A phenylalanine sits among the hydrophobic side chains of a strand-and-loop segment in our target, a GPP34 family phosphoprotein from Lentzea. Nearby lies a polar patch of serines and charged residues. We start with a three-helix minibinder modelled across both surfaces.

Target sequence: MMLPDDLMVLFINEGTGKLRVDSSSAENALAGAVLIELVNSGRVAFEPNGKKLQVVDPTPLSDPLLQESVLRIDKPLSPQKSVERLRKKVRDNVAARLEDRGVVRVEPRKVLGIFPAKSYRITDERVAVEVRKAVGEVVLGYRGADARTGSLVTLLQSVKAVHKVVEGDKRDMTRRAKEIAAGNWAGDAVRRAVEAIQAGVVAATAAAAAASSGG

Starting binder: DDELEDFMDKFIDNLEDADSHSELLKAMAEAMKSLRKLAKKATTKEEKKKFRRFHSQIRTAYEIYKRAE

A model of the two together, with the target as the first chain:
């Protein structure tokens, strides 16, 4: 289970088979999760000037999602542009990974009887319970964040989704999620990259919202 | 195809977020407007045809739902 897998499981509403966030927020956050995994793998880092992310180690990755994604970073890109580059088909690709692992089932459905859409069902409830517990304990203040949970909370905060995936007082949880996103749960270089990726996800999500409303 | 997929995701989100008959019709009307813009920007005849075909499908649904209420 990588960060994008964990995040997808957090987004699935088991009662409805839909995602707990809008499609654009989900895709931008999932792209952010993939980008963090690329940074953690040592394949992606900032340029010396600190403004753009680039491939610094071209050694192939064995994971197909990560390898396909890293190839899309074909030049130095701002964090926002990196997210926008990586988000293409990321929702479908992560769902397919989870289906291959027996964690999620992807099913077709119709909206208004005619418009095709997808439904998601958790098929391994132990995985879902573990991920929700790991994030919930950190957001509710029972446990300190680590690299995994700090990254997940940071991404959930970037799309304003913490209260949508954790039951609790929205104001308190949002405050704690912001503290976690600003915290030192990772090494300095990784932390700086994750902060920039969070800002990139926020910017990509805002750009998508403006495009929808403005036409 | 990427633009159509992005459009479809947003359209489905808007349909399912609609809490009233008027919001549902508004979501369809906004979708038709977006498809007209996408058709104008389309770089191939095949893309333009896909956007216009889907526009026609949404227009048909819109007229059915408008008359039902």
């Amino acid at each position: 289970m990588m960060l994008p897998d964990d995040l997808m499981v957090l987004f699935i509403n088991e009662g409805t088979g839909k995602l707990r966030v809008d499609s654009s927020s989900a895709e931008n956050a999932l792209a952010g999760a993939v980008l963090i995994e690329l940074v953690n793998s040592g394949r992606v880092a900032f340029e010396p000037n600190g403004k753009k992310l680039q491939v610094v180690d071209p050694t192939p990755l064995s994971d197909p999602l990560l390898q396909e994604s890293v190839l899309r970073i074909d030049k130095p890109l701002s964090p926002q542009k990196s997210v926008e580059r990586l988000r293409k088909k990321v929702r479908d690709n992560v769902a397919a990974r989870l289906e291959d692992r027996g964690v999620v089932r992807v099913e077709p459905r119709k909206v208004l009887g005619i418009f095709p859409a997808k439904s998601y069902r958790i098929t391994d409830e132990r995985v879902a319970v573990e991920v929700r517990k790991a994030v919930g304990e950190v957001v509710l203040g029972y446990r300190g964040a680590d690299a995994r949970t700090g990254s997940l909370v940071t991404l959930l905060q970037s799309v304003k989704a913490v209260h949508k995936v954790v039951e609790g007082d929205k104001r308190d949880m949002t405050r704690r999620a912001k503290e976690i996103a600003a915290g030192n749960w990772a090494g300095d270089a990784v932390r700086r990259a994750v902060e920039a990726i969070q800002a990139g996800v926020v910017a990509a999500t805002a750009a998508a919202a403006a495009a929808s409303s403005g036409g | 195809d990427d633009e159509l997929e992005d459009f479809m995701d947003k359209f489905i989100d808007n349909l399912e977020d609609a809490d009233s008959h008027s919001e549902l019709l508004k979501a369809m009307a906004e979708a038709m407007k977006s498809l007209r813009k996408l058709a104008k920007k389309a770089t191939t005849k095949e893309e333009k045809k896909k956007f216009r075909r889907f526009h026609s499908q949404i227009r048909t649904a819109y007229e059915i739902y408008k008359r039902a209420e």

Every structure and binding effect here comes from computation, and none from measurement.

That phenylalanine, target Phe115, meets binder Phe11 and Leu15 from helix 1 and Phe54, Ile58 and Ala61 from helix 3. Helix 1 also runs past the polar patch, while helix 2 reaches target Leu112. Each variant makes substitutions in the best binder so far, called the reference, and is compared with it.

Real talk, is Lys10Arg/Phe11Tyr/Leu15Ile bad news for binding? In helix 1, Lys10 grazes target Ala208 and Ser212, Phe11 rests on Phe115, and Leu15 lies against Val111, Leu112 and Phe115.

Result: Yes, predicted binding suffers badly. Tyr11 still meets Phe115 and Arg10 brushes Ser212, but Ile15 only skims Val111. Isoleucine branches nearer the backbone and may lack leucine's reach, though the other substitutions could share the blame.

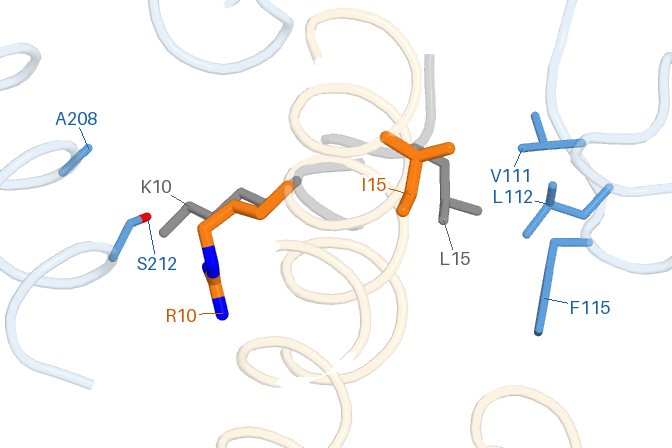
Leu15Ile and Lys10Arg, with old side chains gray, new ones orange, and target Val111, Leu112, Phe115, Ala208 and Ser212 blue. The close-ups each come from a single predicted structure, whose polar contacts are dashed; some don't hold up in repeat predictions, and the text doesn't count them.

Can you tell me whether Lys10Arg/Ile12Leu/Phe54Leu affects binding? Binder Lys10 is peripheral, Ile12 nestles against target Val111 and Ala117, and Phe54 meets Phe115.

Result: It seems to, as predicted binding weakens sharply. The binder cannot be placed reliably, so there are no new contacts to read. Both leucines remain hydrophobic, which suggests that shape may matter too.

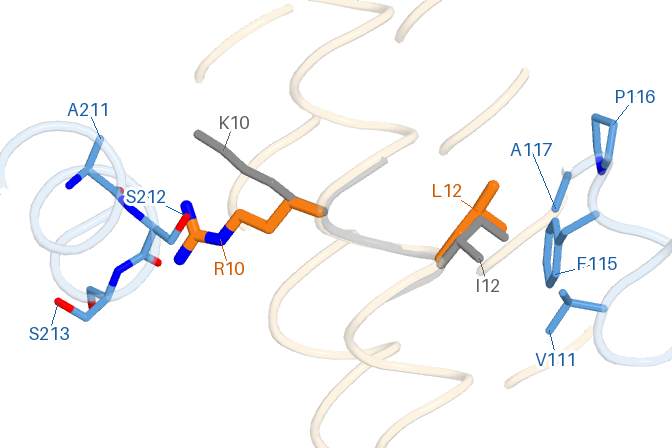
Ile12Leu and Lys10Arg with target Val111, Phe115, Ala117 and Ser212.

What is your verdict on Asp9Met/Asp13Glu: a help, a hindrance, or neither? In helix 1, Asp9 touches target Ser23 and forms a salt bridge with Arg91. Binder Asp13 lies against target Asp22 and hydrogen-bonds to the side chain and backbone of Ser23.

Result: A predicted hindrance. The binder shifts, Met9 finds no lasting partner, and Glu13 touches target Ser23 without those hydrogen bonds, near the like-charged Glu27. Glutamate may be too long for aspartate's bonding geometry.

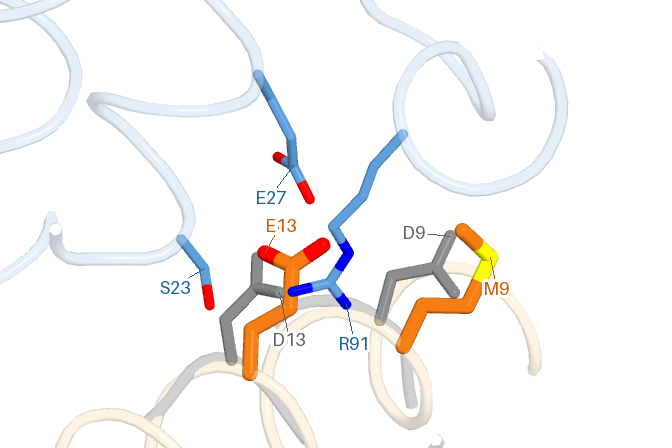
Asp13Glu and Asp9Met with target Ser23, Glu27 and Arg91.

Plainly, does Glu5Ala/Phe11Trp/Ile58Phe help or harm? Glu5, early in helix 1, just reaches target Lys89, while Phe11 and Ile58 flank Phe115.

Result: It harms predicted binding greatly, and no trustworthy arrangement emerges. Enlarging two neighbours of Phe115 together probably crowds the space its ring needs.

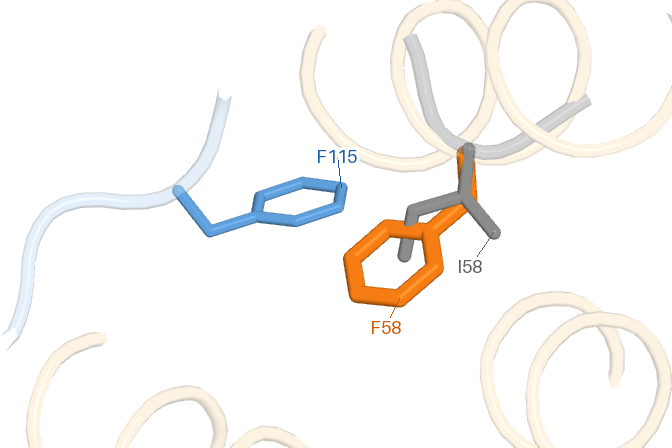
Ile58Phe with target Phe115.

Is Ile12Val/Tyr65Lys bad news? Binder Ile12 spans target Val111 and Ala117, and Tyr65, late in helix 3, leans on Leu112.

Result: Yes, modelled binding suffers. Val12 keeps Ala117 but loses Val111, and Lys65 hardly reaches Leu112. Either loss of hydrophobic contact could account for the decline.

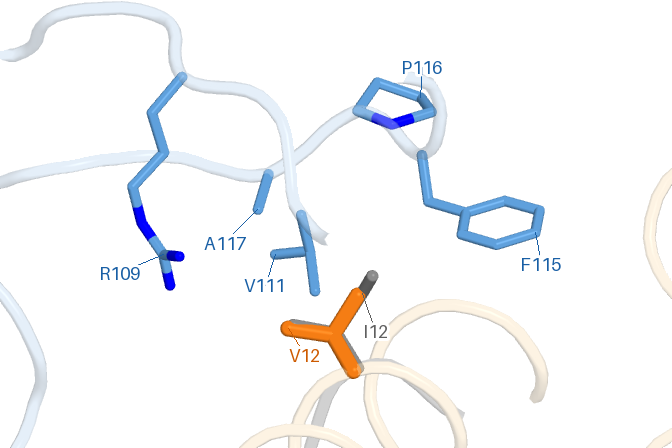
Ile12Val with target Val111, Phe115 and Ala117.

Does Glu5Met/Ile12Lys affect how the binder holds the target? Binder Glu5 only brushes target Lys89, whereas Ile12 sits on Val111 and Ala117.

Result: It seems to, since computed binding is far weaker and the binder's position becomes uncertain. Placing a charged lysine against a hydrophobic strand is the likelier cause, although it is not tested alone.

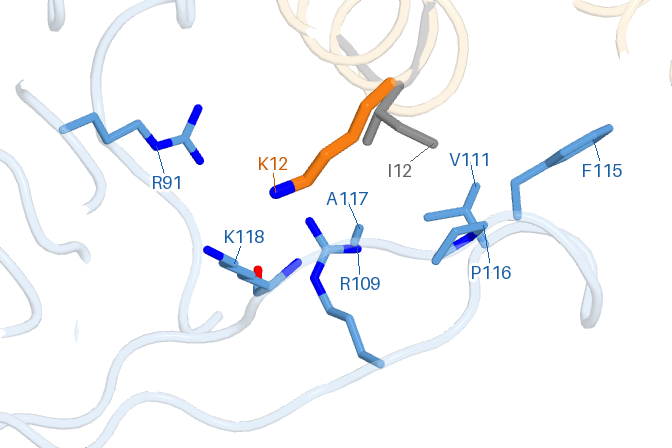
Ile12Lys with target Arg109, Val111, Phe115 and Ala117.

Would you call Glu23Gln/Ala61Gly a help, a hindrance, or neither? Binder Glu23, in helix 2, has no regular partner on the target, and the methyl group of Ala61 touches target Phe115.

Result: A large hindrance in the prediction. Gln23 stays out of contact, and Gly61 merely grazes target Ile114. Losing the methyl may leave a gap beside Phe115 in this particular binder, and glycine can also loosen a helix.

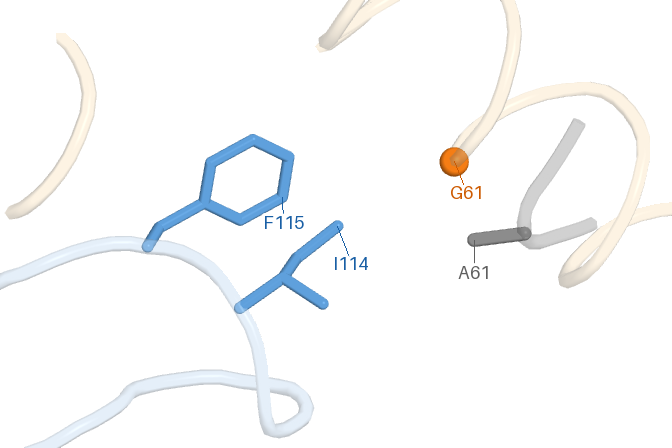
Ala61Gly with target Ile114 and Phe115.

Does Asp6Met/Asp13Asn/Glu16Leu help or harm binding? Along helix 1, Asp6 lies near the like-charged target Glu27, Asp13 bonds to target Ser23, and Glu16 touches target Lys18 and Val111 while pairing with Arg109.

Result: It harms predicted binding. Met6 makes no lasting contact, and Asn13 hydrogen-bonds to target Glu27 and Arg91 instead of Ser23. Leu16 keeps Val111 and forms a backbone hydrogen bond with Lys18, but has no salt bridge. The lost polar interactions may outweigh any relief from repulsion.

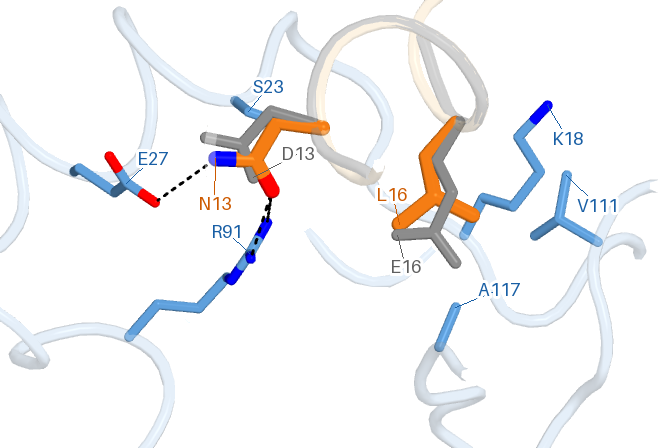
Asp13Asn and Glu16Leu with target Lys18, Ser23, Glu27, Arg91 and Val111.

Honestly, is Asp13Tyr/Leu24Val/Ala61Ser bad news? Binder Asp13 holds target Ser23, Leu24 in helix 2 meets target Leu112, and Ala61 borders Phe115.

Result: Yes, binding is expected to suffer. Tyr13 lies against target Val21 and Asp22 without bonding to Ser23, Val24 scarcely reaches Leu112, and Ser61 keeps Phe115. The missing hydrogen bonds and looser packing are both plausible causes.

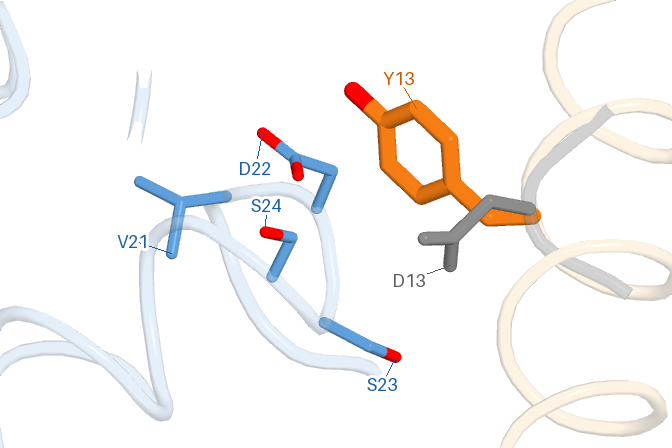
Asp13Tyr with target Val21, Asp22, Ser23 and Ser24.

Can you tell whether Asp13Asn/Leu24Ile/Ile58Leu affects binding? The original residues contact target Ser23, Leu112 and Phe115, respectively.

Result: It seems to, with predicted binding falling steeply. No dependable complex is available to show why. Each substitution roughly preserves size, so charge or branching may be responsible.

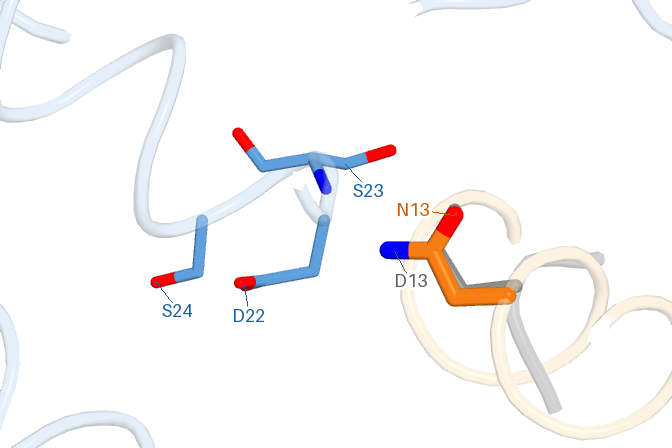
Asp13Asn with target Asp22, Ser23 and Ser24.

Could you give me a verdict on Asp2Thr/Phe11Val: help, hindrance, or neither? Asp2, at the start of helix 1, skims target Lys88 and Lys89, and Phe11 presses on Phe115.

Result: A hindrance to modelled binding. Neither new residue keeps a partner, and the binder shifts so that its Asp13 replaces Asp9 in pairing with target Arg91. Valine is probably too short to reach Phe115.

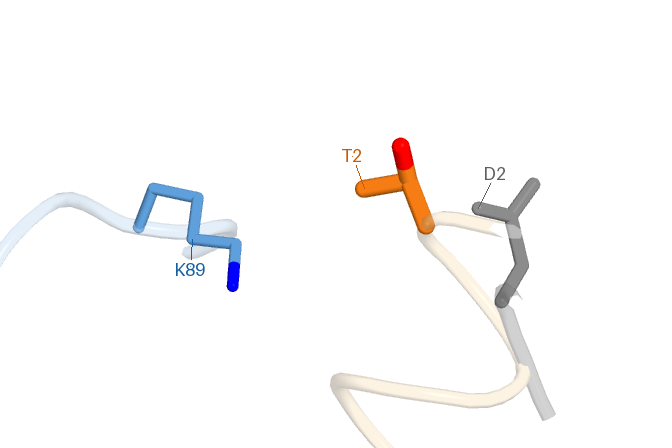
Asp2Thr with target Lys89.

Tell me plainly, does Phe54Trp/Ile58Glu help or harm? Both original residues line the face of helix 3 that meets target Phe115.

Result: It harms predicted binding severely, leaving no clear placement for the binder. A carboxylate beside a nonpolar ring is probably costly, and tryptophan may add crowding.

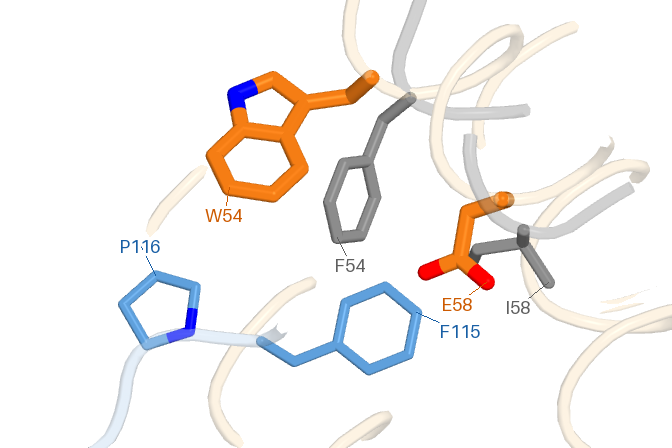
Phe54Trp and Ile58Glu with target Phe115 and Pro116.

Is Ile12Phe/Glu16Ala/Leu24Ile bad news for binding? Binder Ile12 covers target Val111 and Ala117, Glu16 pairs with target Arg109, and Leu24 touches target Leu112.

Result: Yes, computed binding suffers, and the starting design remains the reference. The binder shifts, taking Phe12 onto Phe115 and Pro116, while Ile24 keeps Leu112. Ala16 makes backbone hydrogen bonds with target Lys18 and Arg109, which may not repay the lost salt bridge and Val111 packing.

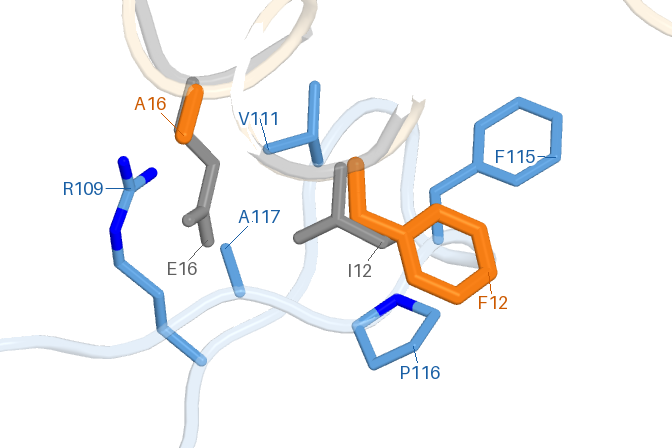
Glu16Ala and Ile12Phe with target Arg109, Val111, Phe115 and Pro116.

Would you say Glu16Asp/Gln57Leu affects binding? Binder Glu16 touches target Lys18 and Val111 and pairs with Arg109, while Gln57, in helix 3, has no consistent contact.

Result: It seems to, as predicted binding improves, and this variant becomes the reference. Asp16 forms salt bridges with both Lys18 and Arg109, and Leu57 settles against target Ile114 and Phe115, although binder Asp9 loses its bridge to Arg91. Better charge pairing, wider hydrophobic cover, or both could explain the gain.

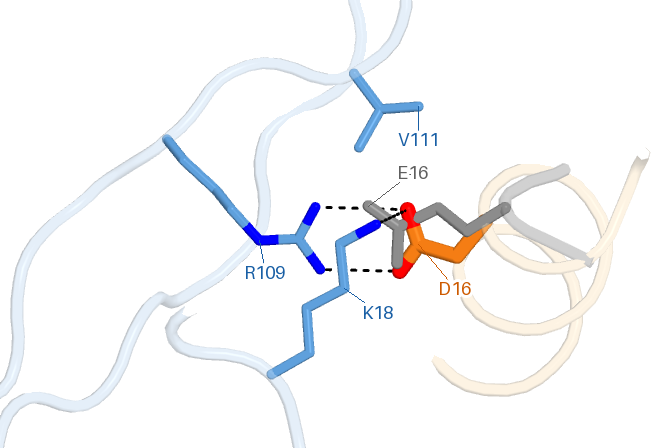
Glu16Asp with target Lys18, Arg109 and Val111.

How do you judge Asp2Tyr/Ile12Val: a help, a hindrance, or neither? In this reference, Asp2 rests against target Lys88, and Ile12 still spans Val111 and Ala117.

Result: A predicted hindrance. Tyr2 keeps Lys88, but Val12 again holds Ala117 and loses Val111. The repetition suggests that isoleucine's extra carbon makes a useful contact.

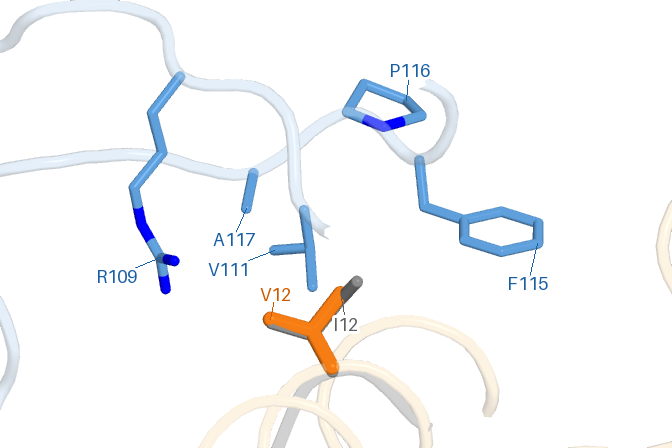
Ile12Val with target Val111, Phe115 and Ala117.

Put simply, does Asp2Tyr/Arg53Asp/Ile58Val help or harm? Binder Asp2 touches target Lys88, Arg53 in helix 3 has no stable target partner, and Ile58 meets Phe115.

Result: It helps predicted binding, and all three substitutions pass into the reference. Tyr2 lies on Lys88, Asp53 stays out of contact, and Val58 retains Phe115. With the partners unchanged, the contacts do not explain the gain. Finding Tyr2 here does point further toward Val12 as the previous variant's problem.

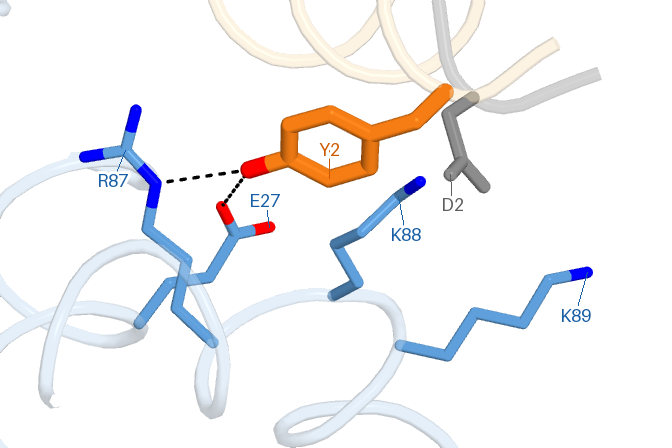
Asp2Tyr with target Glu27, Arg87, Lys88 and Lys89.

Real talk, is Asp6Gln/Ala61Gly/Glu69Gln bad news? Binder Asp6 sits near target Glu27, Ala61 touches Phe115, and Glu69, at the binder's tail, has no regular contact.

Result: No, it is neutral news: predicted binding is about the same, and the reference stays. Gln6 brushes target Glu27 and Arg87, Gly61 grazes Ile114 and Phe115, and Gln69 remains free. Binder Met28 gains Phe115 as Phe54 loses it, and the hold on target Leu112 loosens. Why is glycine tolerated now? Leu57 may supply cover that was absent before, or removing the charge of Asp6 may offset a cost.

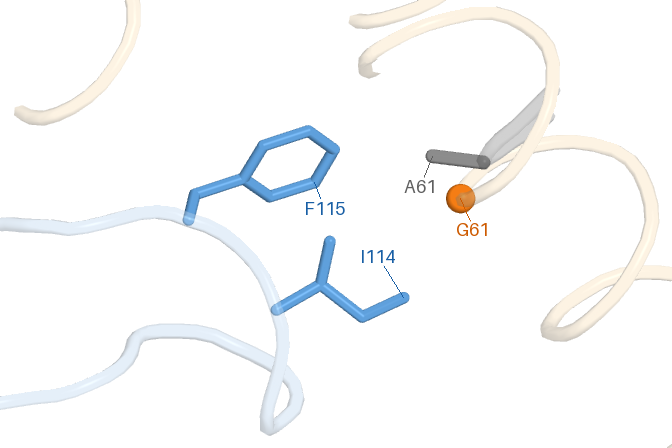
Ala61Gly with target Ile114 and Phe115.

The best design overall carries Asp2Tyr/Glu16Asp/Arg53Asp/Gln57Leu/Ile58Val. It is predicted to bind far better than the start, and its interface is modelled with confidence.

Final binder: DYELEDFMDKFIDNLDDADSHSELLKAMAEAMKSLRKLAKKATTKEEKKKFRDFHSLVRTAYEIYKRAE

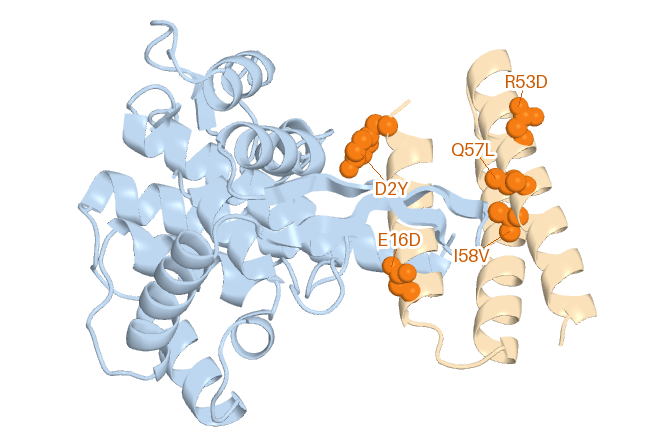
The final complex, with the target pale blue, the binder pale orange, and side chains that differ from the start as orange spheres.

So what does this target want? The predictions favor a closely fitted hydrophobic pocket around its Phe115, built from binder Phe11, Ile12, Leu15, Phe54, Leu57, Val58 and Ala61. Isoleucine at 12 also reaches target Val111 and Ala117, and leucine at 57 reaches Ile114. Binder Leu15, Leu24, Met28 and Tyr65 cover target Leu112.

On the polar side they favor short acidic side chains: binder Asp13 to hydrogen-bond with target Ser23, and binder Asp16 to pair with target Lys18 and Arg109. Tyr2 and Asp53 accompany a gain, but their roles remain unclear.

Because the substitutions come in groups, each single preference is an inference. With that caution, the predictions favor keeping charges and larger rings out of the pocket, avoiding side chains with less reach at binder positions 11, 12, 15 and 24, and leaving Asp13 in place. Glycine at 61 appears tolerable only in some surroundings, and even an exchange between leucine and isoleucine should not be assumed harmless.